# A minibinder against a NusG-like N-terminal domain, mutation by mutation

The target is a NusG-like N-terminal domain-containing protein from Vibrionaceae, and the binder is an 89-residue minibinder. Structures and binding outcomes alike were computed; nothing here was measured.

Target: MKRWYLVYCKRNEQLRAYQHLTNQSVECFYPKIKVMKTIKSKIQLVEEPLSPSYMFVSFDDQQSLLFSAIRSTRGVVDFVRFGAYPKEVPAELVAALKSYDSLSDRKFAPIDRGVEMNNNGGIEVVFKETCGERREYLFLQMLYQYKSDVVVNNEN

Starting binder: DKKLISEFFKLMRRFLFHLMEFEDDLDEDGFERASKEFDKFRKFINDHKDLRDSDDEKIRETYEEAEEFLAKYEKEFEELKKEFEEFLQ

Backbone model:
Amino acid sequence: MKRWYLVYCKRNEQLRAYQHLTNQSVECFYPKIKVMKTIKSKIQLVEEPLSPSYMFVSFDDQQSLLFSAIRSTRGVVDFVRFGAYPKEVPAELVAALKSYDSLSDRKFAPIDRGVEMNNNGGIEVVFKETCGERREYLFLQMLYQYKSDVVVNNEN
Amino acid sequence: DKKLISEFFKLMRRFLFHLMEFEDDLDEDGFERASKEFDKFRKFINDHKDLRDSDDEKIRETYEEAEEFLAKYEKEFEELKKEFEEFLQ
């Protein structure tokens, strides 16, 4: 059974990690955004990763050797951990991010204060942020908020 | 400065990440890493208090956001510290 996890990529090597992991038949996803940038005095719509540091990976986590193989892949630094071990990312979060990734119109629409994207915990804010460093921070804040809101029970 | 703004968000990001780790495990390594990042962040804010009155709106907004972050998570971190200290007893 495939489960979703988050990996942290080496600076400027997210695409390399994506390619190598995909070649290992690991399903990968990283959301992208279109950002208006001034390049050589022209305003251009440029597509870039929502977060160049983080990438979602899906694999059968009952095959423990896959953790080592993914961790040692070129461009991958390590799994993101919330504690001692990599933690599964809820499939609902990945699905929500994929939904936002496919809706380019929302990335440029005026923000409505009545956020209807409730349990998506700040996803819209991350997608609308154009400053890369702030977007990275907001991405982690989103993960923190989503973890807090989604943990229902079943602890250990 | 773009580099200054980036450093604020880098420090905020690093502290938040290690706070999340400490919250889950409540162990000595998590405490040490979160404490180190918190001290760096607090020192950086204190060293740059003049930016609250900067002529640059983006710098002022970034500093205000960093102050709000500090106020929010300092309380949470202190509560986790107390919980960790009780756990060691």

In the starting model, binder helix 1 does most of the work. F9, M12, L16, F17 and M20 lie along the target's helical residues, chiefly Y137, L140 and Y144, while R13 pairs with the target's E133. Further along, M20, D24 and D25 reach the target loop around F82 and G83. Binder helix 3 adds a second edge: E65 pairs with the target's R134, F69 meets Y137, and Y73 and E76 meet Y144. Helix 2 makes no steady contact.

Each mutant below was built on the running best at that point and compared with it.

## 1. F69Y

F69, on binder helix 3, packed against the target's Y137. This mutation kept the ring and added a hydroxyl. Predicted affinity decreased, so the starting design remained the running best. Y69 still packed on Y137, but elsewhere the binder's F17 lost L140 while E21 gained contact with G83. The extra polar group may suit this aromatic contact poorly.

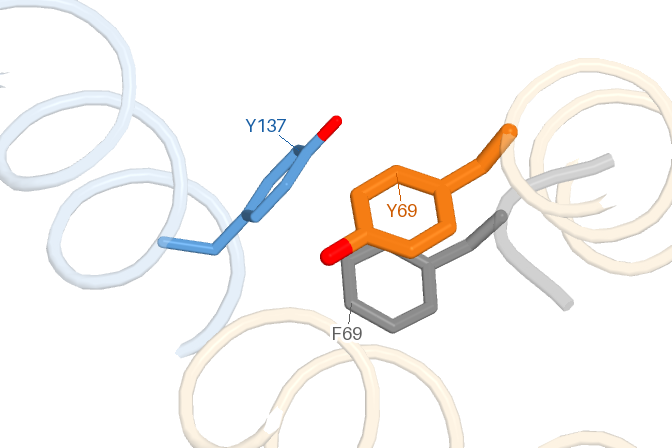
Close-up of F69Y, with the old side chain gray, the new one orange and the target's Y137 blue. Each close-up shows one of several predicted models, with close polar atoms joined by dashes; some don't hold up in repeat predictions, and the text doesn't count them.

## 2. F17L, E21D, E65D

F17 and E21 sit on helix 1, E65 on helix 3. F17 packed on the target's L140, E21 only grazed G83, and E65 formed a salt bridge with R134. Together the mutations were computed to be unfavorable, and none was kept. L17 still touched L140, D65 still paired with R134, and D21 gained a hydrogen bond to the backbone of G83. Neighboring L16 exchanged Y144 for Y137. The smaller leucine may fill less space than phenylalanine, but the three effects can't be separated.

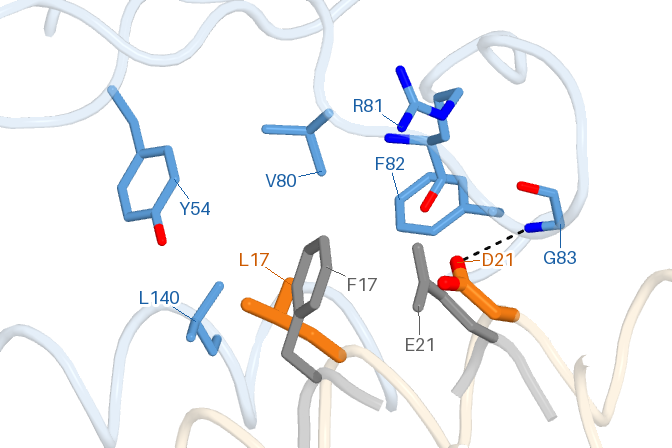
Close-up of F17L and E21D beside the target's Y54, V80, R81, F82, G83 and L140.

## 3. E23M, D24M, D25H

These three neighbors sit at the end of helix 1 and the start of the loop after it. E23 lay near the target's Y144 and K147; D24 packed on F82 and G83 and paired with K147; D25 packed on G83 and hydrogen-bonded to the backbone of A84. The triple mutant is expected to reduce affinity sharply, and the running best stood. The model no longer placed the binder reliably, so there are no new contacts to read. One plausible factor is the loss of acidic side chains near a lysine, though no single mutation can be blamed.

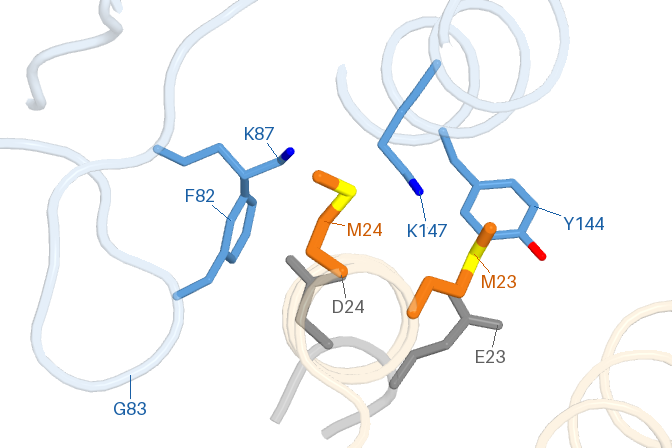
Close-up of E23M and D24M beside the target's F82, G83, K87, Y144 and K147.

## 4. L16K, E65D

L16, midway along helix 1, packed on the target's L140, Q141 and Y144. E65 again held R134 through a salt bridge. With both mutations, predicted affinity fell steeply, and the pair was dropped. The binding pose became unreliable here too. Putting a charged lysine where leucine had met L140 and Y144 is a likely contributor, but E65D came with it.

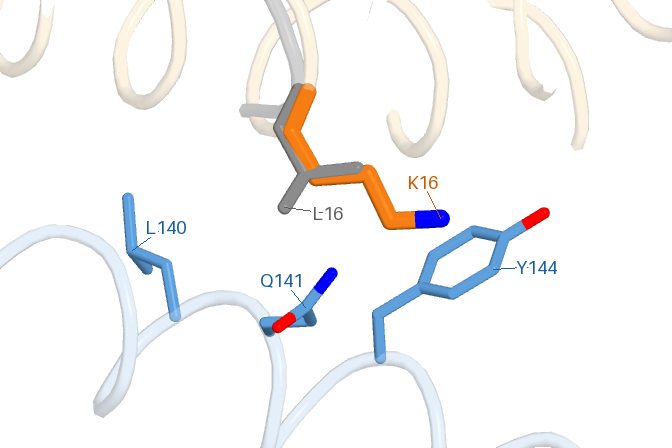
Close-up of L16K, with the variant laid onto the earlier design's pose, beside the target's L140, Q141 and Y144.

## 5. D25Y, N46K

D25, in the loop after helix 1, packed on the target's G83 and hydrogen-bonded to the backbone of A84. N46, on helix 2, had no steady target contact. The modelled interaction got stronger, and both mutations were carried forward in a new running best. Y25 now packed on F82, while K46 still touched nothing steadily and F17 lost L140. An aromatic ring meeting the aromatic F82 is a reasonable explanation, although N46K was not tested separately.

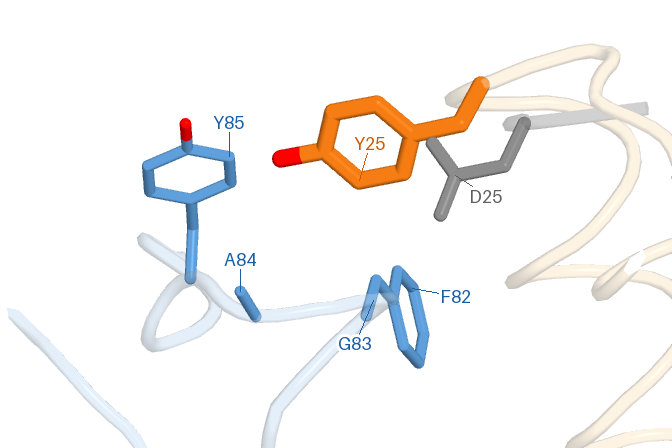
Close-up of D25Y beside the target's F82, G83, A84 and Y85.

## 6. D24L, K72I

In the running best, D24 packed on the target's F82 and made salt bridges with K87 and K147. K72, on helix 3, only brushed Q145. This pair was computed to be strongly unfavorable and went no further. L24 packed on R81 instead, and I72 had no steady contact. E23 picked up a salt bridge with K147, while S6 lost its packing on E133. Leucine cannot pair with the two lysines, which probably matters, but K72I may have contributed.

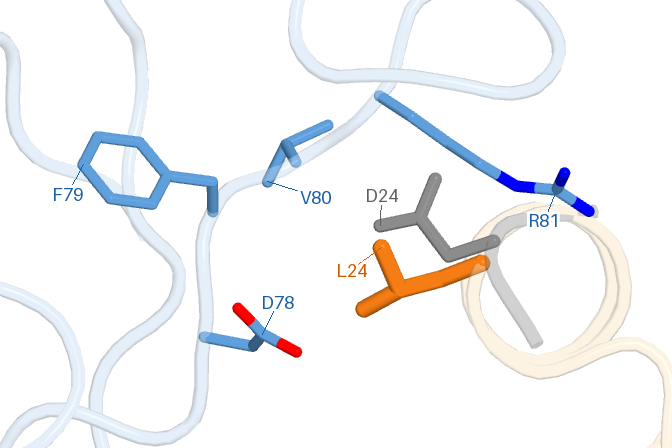
Close-up of D24L, with the old binder laid onto the new pose, beside the target's D78, F79, V80 and R81.

## 7. A34F

A34 is on helix 2, away from any steady target contact. The mutation replaced a small side chain with a large aromatic one. Predicted affinity dropped heavily, leaving the running best unchanged. F34 did not touch the target either, and E23 even gained a hydrogen bond to Y144 and a salt bridge with K147. The contacts therefore don't explain the loss; the added bulk may disturb the binder itself.

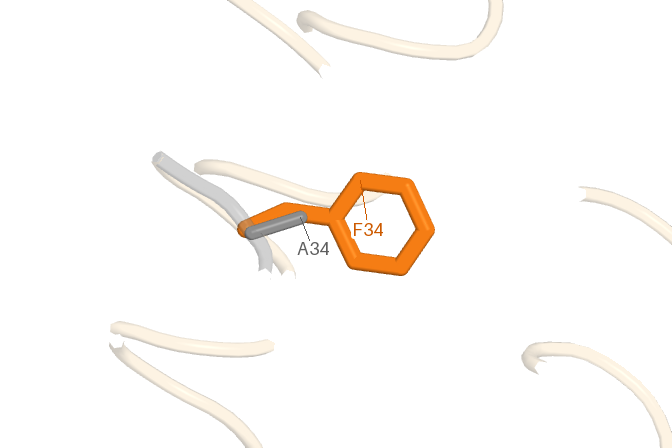
Close-up of A34F, with the old binder laid onto the new pose; no target residue is close enough to be drawn.

## 8. E23R

E23, near the end of helix 1, made only slight contact with the target's Y144. Arginine reversed its charge. The mutation is expected to reduce affinity, and glutamate stayed. R23 packed on Y144 and hydrogen-bonded to its backbone, yet it also sat near K87. Two positive charges close together probably offset those added contacts.

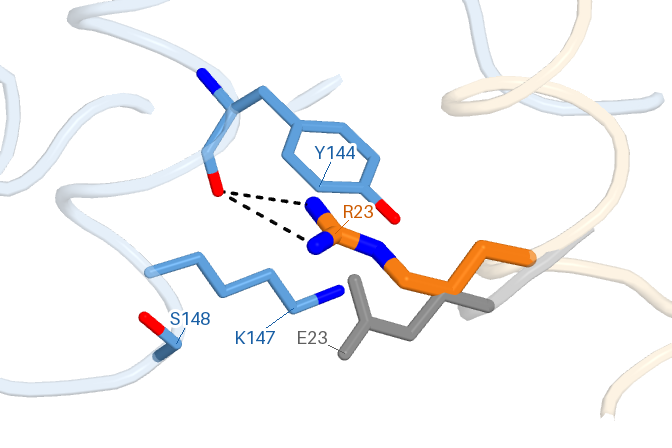
Close-up of E23R beside the target's Y144, K147 and S148.

## 9. E23S

The same position, with the same light touch on the target's Y144, was next given a small, neutral serine. This time the modelled interaction became stronger, and E23S joined the running best. S23 hydrogen-bonded to K147. On helix 3, E65 gained packing and a hydrogen bond with Y137, while S6 lost its packing on E133. A small polar residue seems to fit here without arginine's charge conflict.

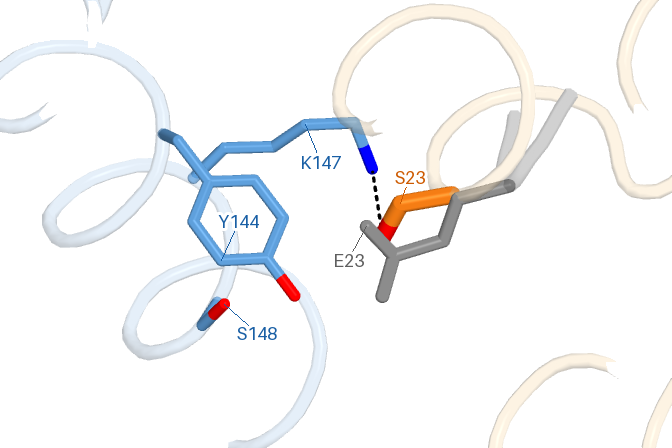
Close-up of E23S beside the target's Y144, K147 and S148.

## 10. F9Y

F9, near the start of helix 1, packed on the target's E133, R134 and Y137. Tyrosine kept the ring and added a hydroxyl. Predicted affinity was essentially unchanged, and F9 was retained. Y9 kept all three packing contacts and gained a hydrogen bond to R134, but E65 lost its contacts with Y137. The gain and the loss may roughly cancel.

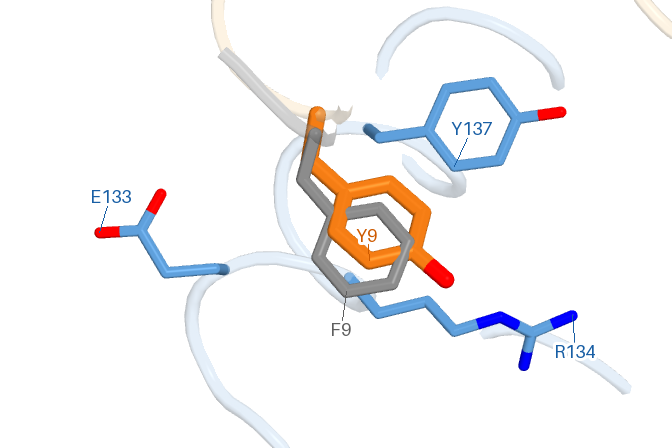
Close-up of F9Y beside the target's E133, R134 and Y137.

## 11. D24E, F69Y

D24 packed on the target's F82 and K147 and paired with both K87 and K147; F69 packed on Y137. The double mutant was computed to be unfavorable, so neither mutation advanced. E24 kept F82 and the K87 salt bridge but lost K147. Y69 stayed on Y137, which L16 no longer touched. F69Y had already lowered the prediction alone, in the starting design, so it may be responsible, but this mutant does not isolate D24E.

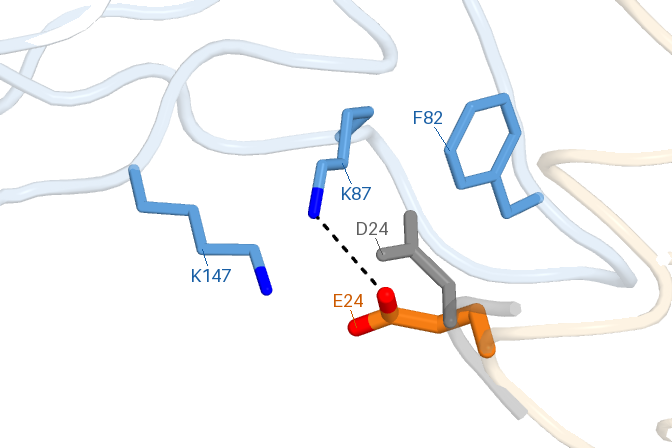
Close-up of D24E beside the target's F82, K87 and K147.

## 12. F9Y, F69Y

Both phenylalanines packed on the target's Y137, with F9 also touching E133 and R134. Changing both to tyrosine is expected to weaken binding greatly, and the running best held. Y9 again hydrogen-bonded to R134, and Y69 still packed on Y137. Around them, however, S6 lost a hydrogen bond to E133, L16 lost Y137 and L19 lost Y144. F9Y alone had been neutral in this same background, so suspicion falls on F69Y or on the combination.

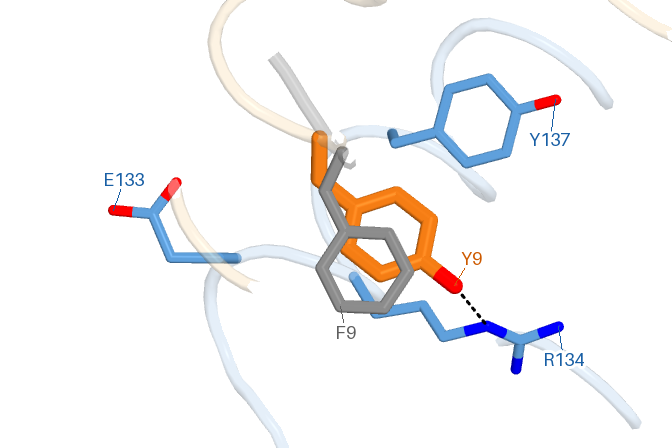
Close-up of F9Y beside the target's E133, R134 and Y137.

## 13. L16V, D24E, D27T

L16 packed on the target's Y137, L140 and Q141. D24 touched F82 and K147 and paired with K87 and K147. D27, in the loop, had no steady contact. Predicted affinity increased, and all three mutations entered the new running best. V16 kept only L140; E24 kept F82 and K87 but not K147; T27 touched nothing steadily. F17 regained L140, while E65 lost Y137. With contacts both won and lost, the interface doesn't clearly explain the gain, and no one mutation can claim it.

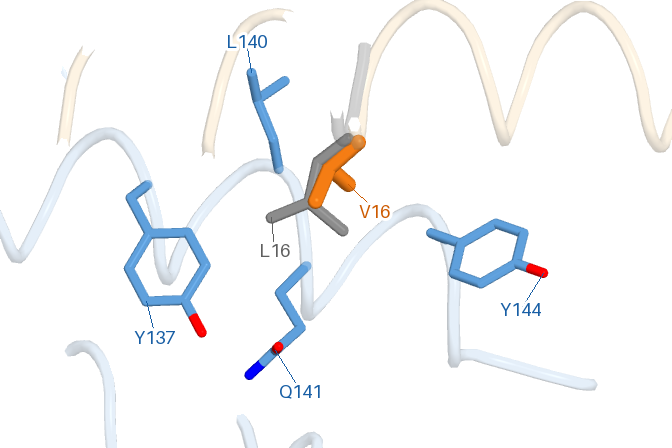
Close-up of L16V beside the target's Y137, L140, Q141 and Y144.

## 14. F69Y

The helix 3 phenylalanine, still packed on the target's Y137, was changed to tyrosine again, now alone in the improved background. The modelled interaction got weaker, and F69 stayed. Y69 kept Y137, and V16 gained it. Y73 gained a hydrogen bond to Y137 but lost Y144 and Q145. As before, the added polarity is a plausible cause.

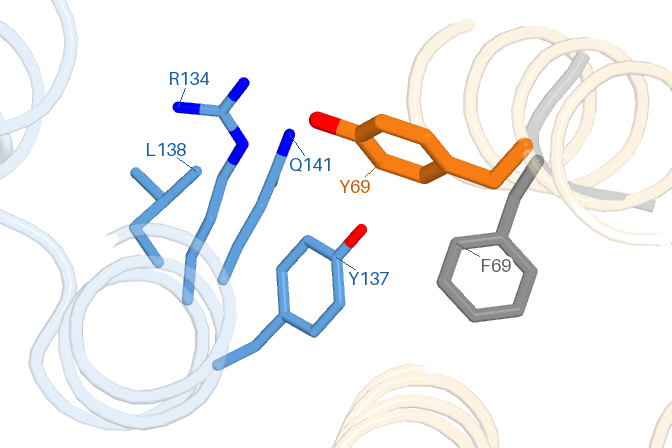
Close-up of F69Y beside the target's R134, Y137, L138 and Q141.

## 15. E21P

By now E21, on helix 1, packed on the target's F82 and hydrogen-bonded to the backbone of G83. Proline is computed to be highly unfavorable here, so E21 was kept. P21 only skimmed R81, F82 and G83. F17 exchanged V80 and F82 for Y54, and Y25 left F82 for G83 and A84. Proline cannot replace glutamate's side-chain hydrogen bond, and it generally disrupts helices.

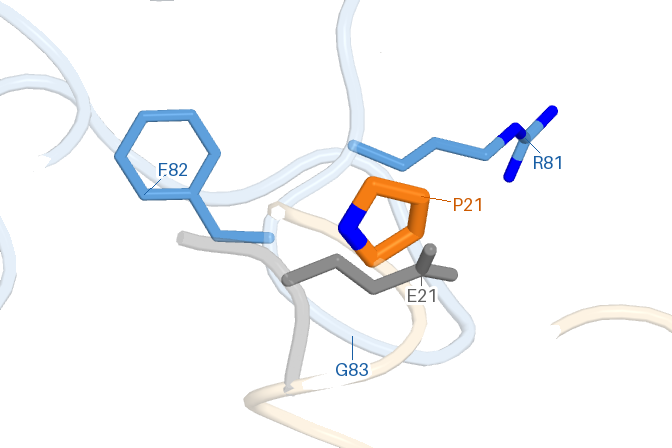
Close-up of E21P beside the target's R81, F82 and G83.

## 16. E21L

Leucine was then tried in place of E21, with the same contacts to the target's F82 and G83 at stake. Predicted affinity again decreased by a wide margin, and glutamate remained. L21 kept its packing on F82 but lost the hydrogen bond to G83. F17 lost V80 and F82, Y25 lost Y85, and S23 gained a hydrogen bond to K147. Greasy contact alone apparently does not replace the polar one.

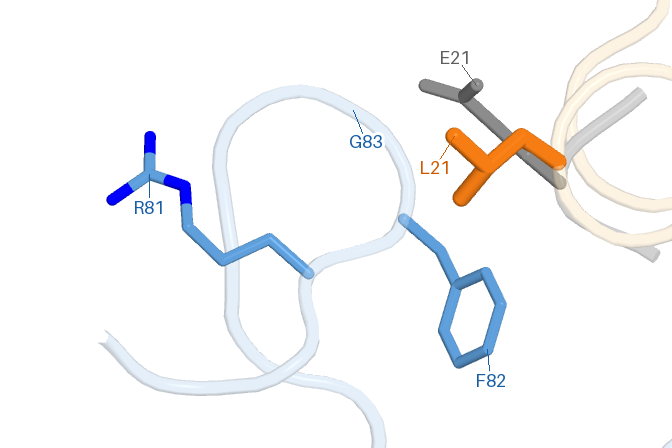
Close-up of E21L beside the target's R81, F82 and G83.

## 17. F9Y, L80Y, E83K

F9 packed on the target's R134 and Y137. On helix 3, L80 barely reached Y144, and E83 had no steady contact. The triple mutant left predicted affinity about level, so the running best was not replaced. Y9 also packed on E133, and Y80 packed on Y144 and hydrogen-bonded to Y144 and K147. K83 touched nothing steadily, and Y73 lost its hydrogen bond to Q145. The new contacts brought no clear net benefit.

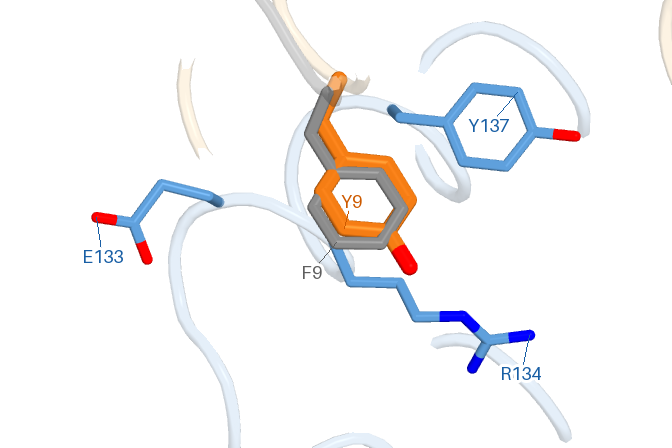
Close-up of F9Y beside the target's E133, R134 and Y137.

## The final design

The overall best is the mutant from round 13, carrying E23S, D24E, D25Y, L16V, D27T and N46K. Its predicted affinity is far above that of the starting design.

Final binder: DKKLISEFFKLMRRFVFHLMEFSEYLTEDGFERASKEFDKFRKFIKDHKDLRDSDDEKIRETYEEAEEFLAKYEKEFEELKKEFEEFLQ

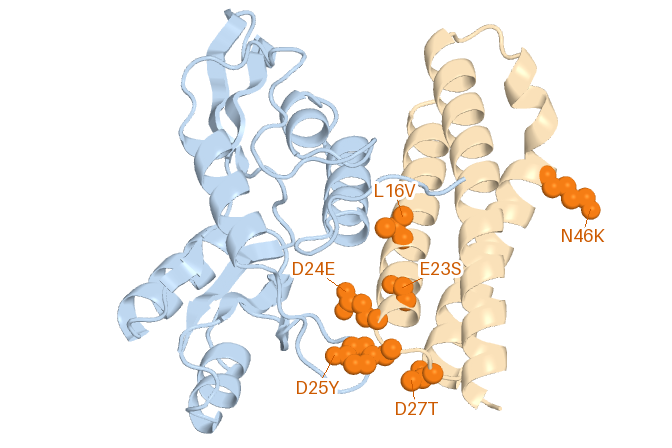
The whole final complex, with the target pale blue, the binder pale orange and the side chains that differ from the start shown as orange spheres.

## What this target wants from a binder

The predictions favor a greasy helix 1 face against the target's Y137, L140 and Y144. Binder positions 9, 12, 16, 17 and 20 supply it. Position 9 tolerates phenylalanine or tyrosine; position 16 works with leucine or valine, while lysine there, tested alongside E65D, coincided with a collapse. On helix 3, F69 should stay phenylalanine: tyrosine lowered the prediction both times it was tested alone.

Near the target's loop, polarity needs more care. E21 appears to matter for both its F82 contact and its hydrogen bond to G83, and leucine and proline both did badly. Position 24 favors an acid facing K87, position 23 a small polar residue rather than arginine, and position 25 probably an aromatic near F82. E65 offers a sensible partner for R134, though its own value was never isolated.

The main things to avoid are positive charge beside the target's lysines, loss of the acid at 24, and bulk at A34, even though A34 never touches the target.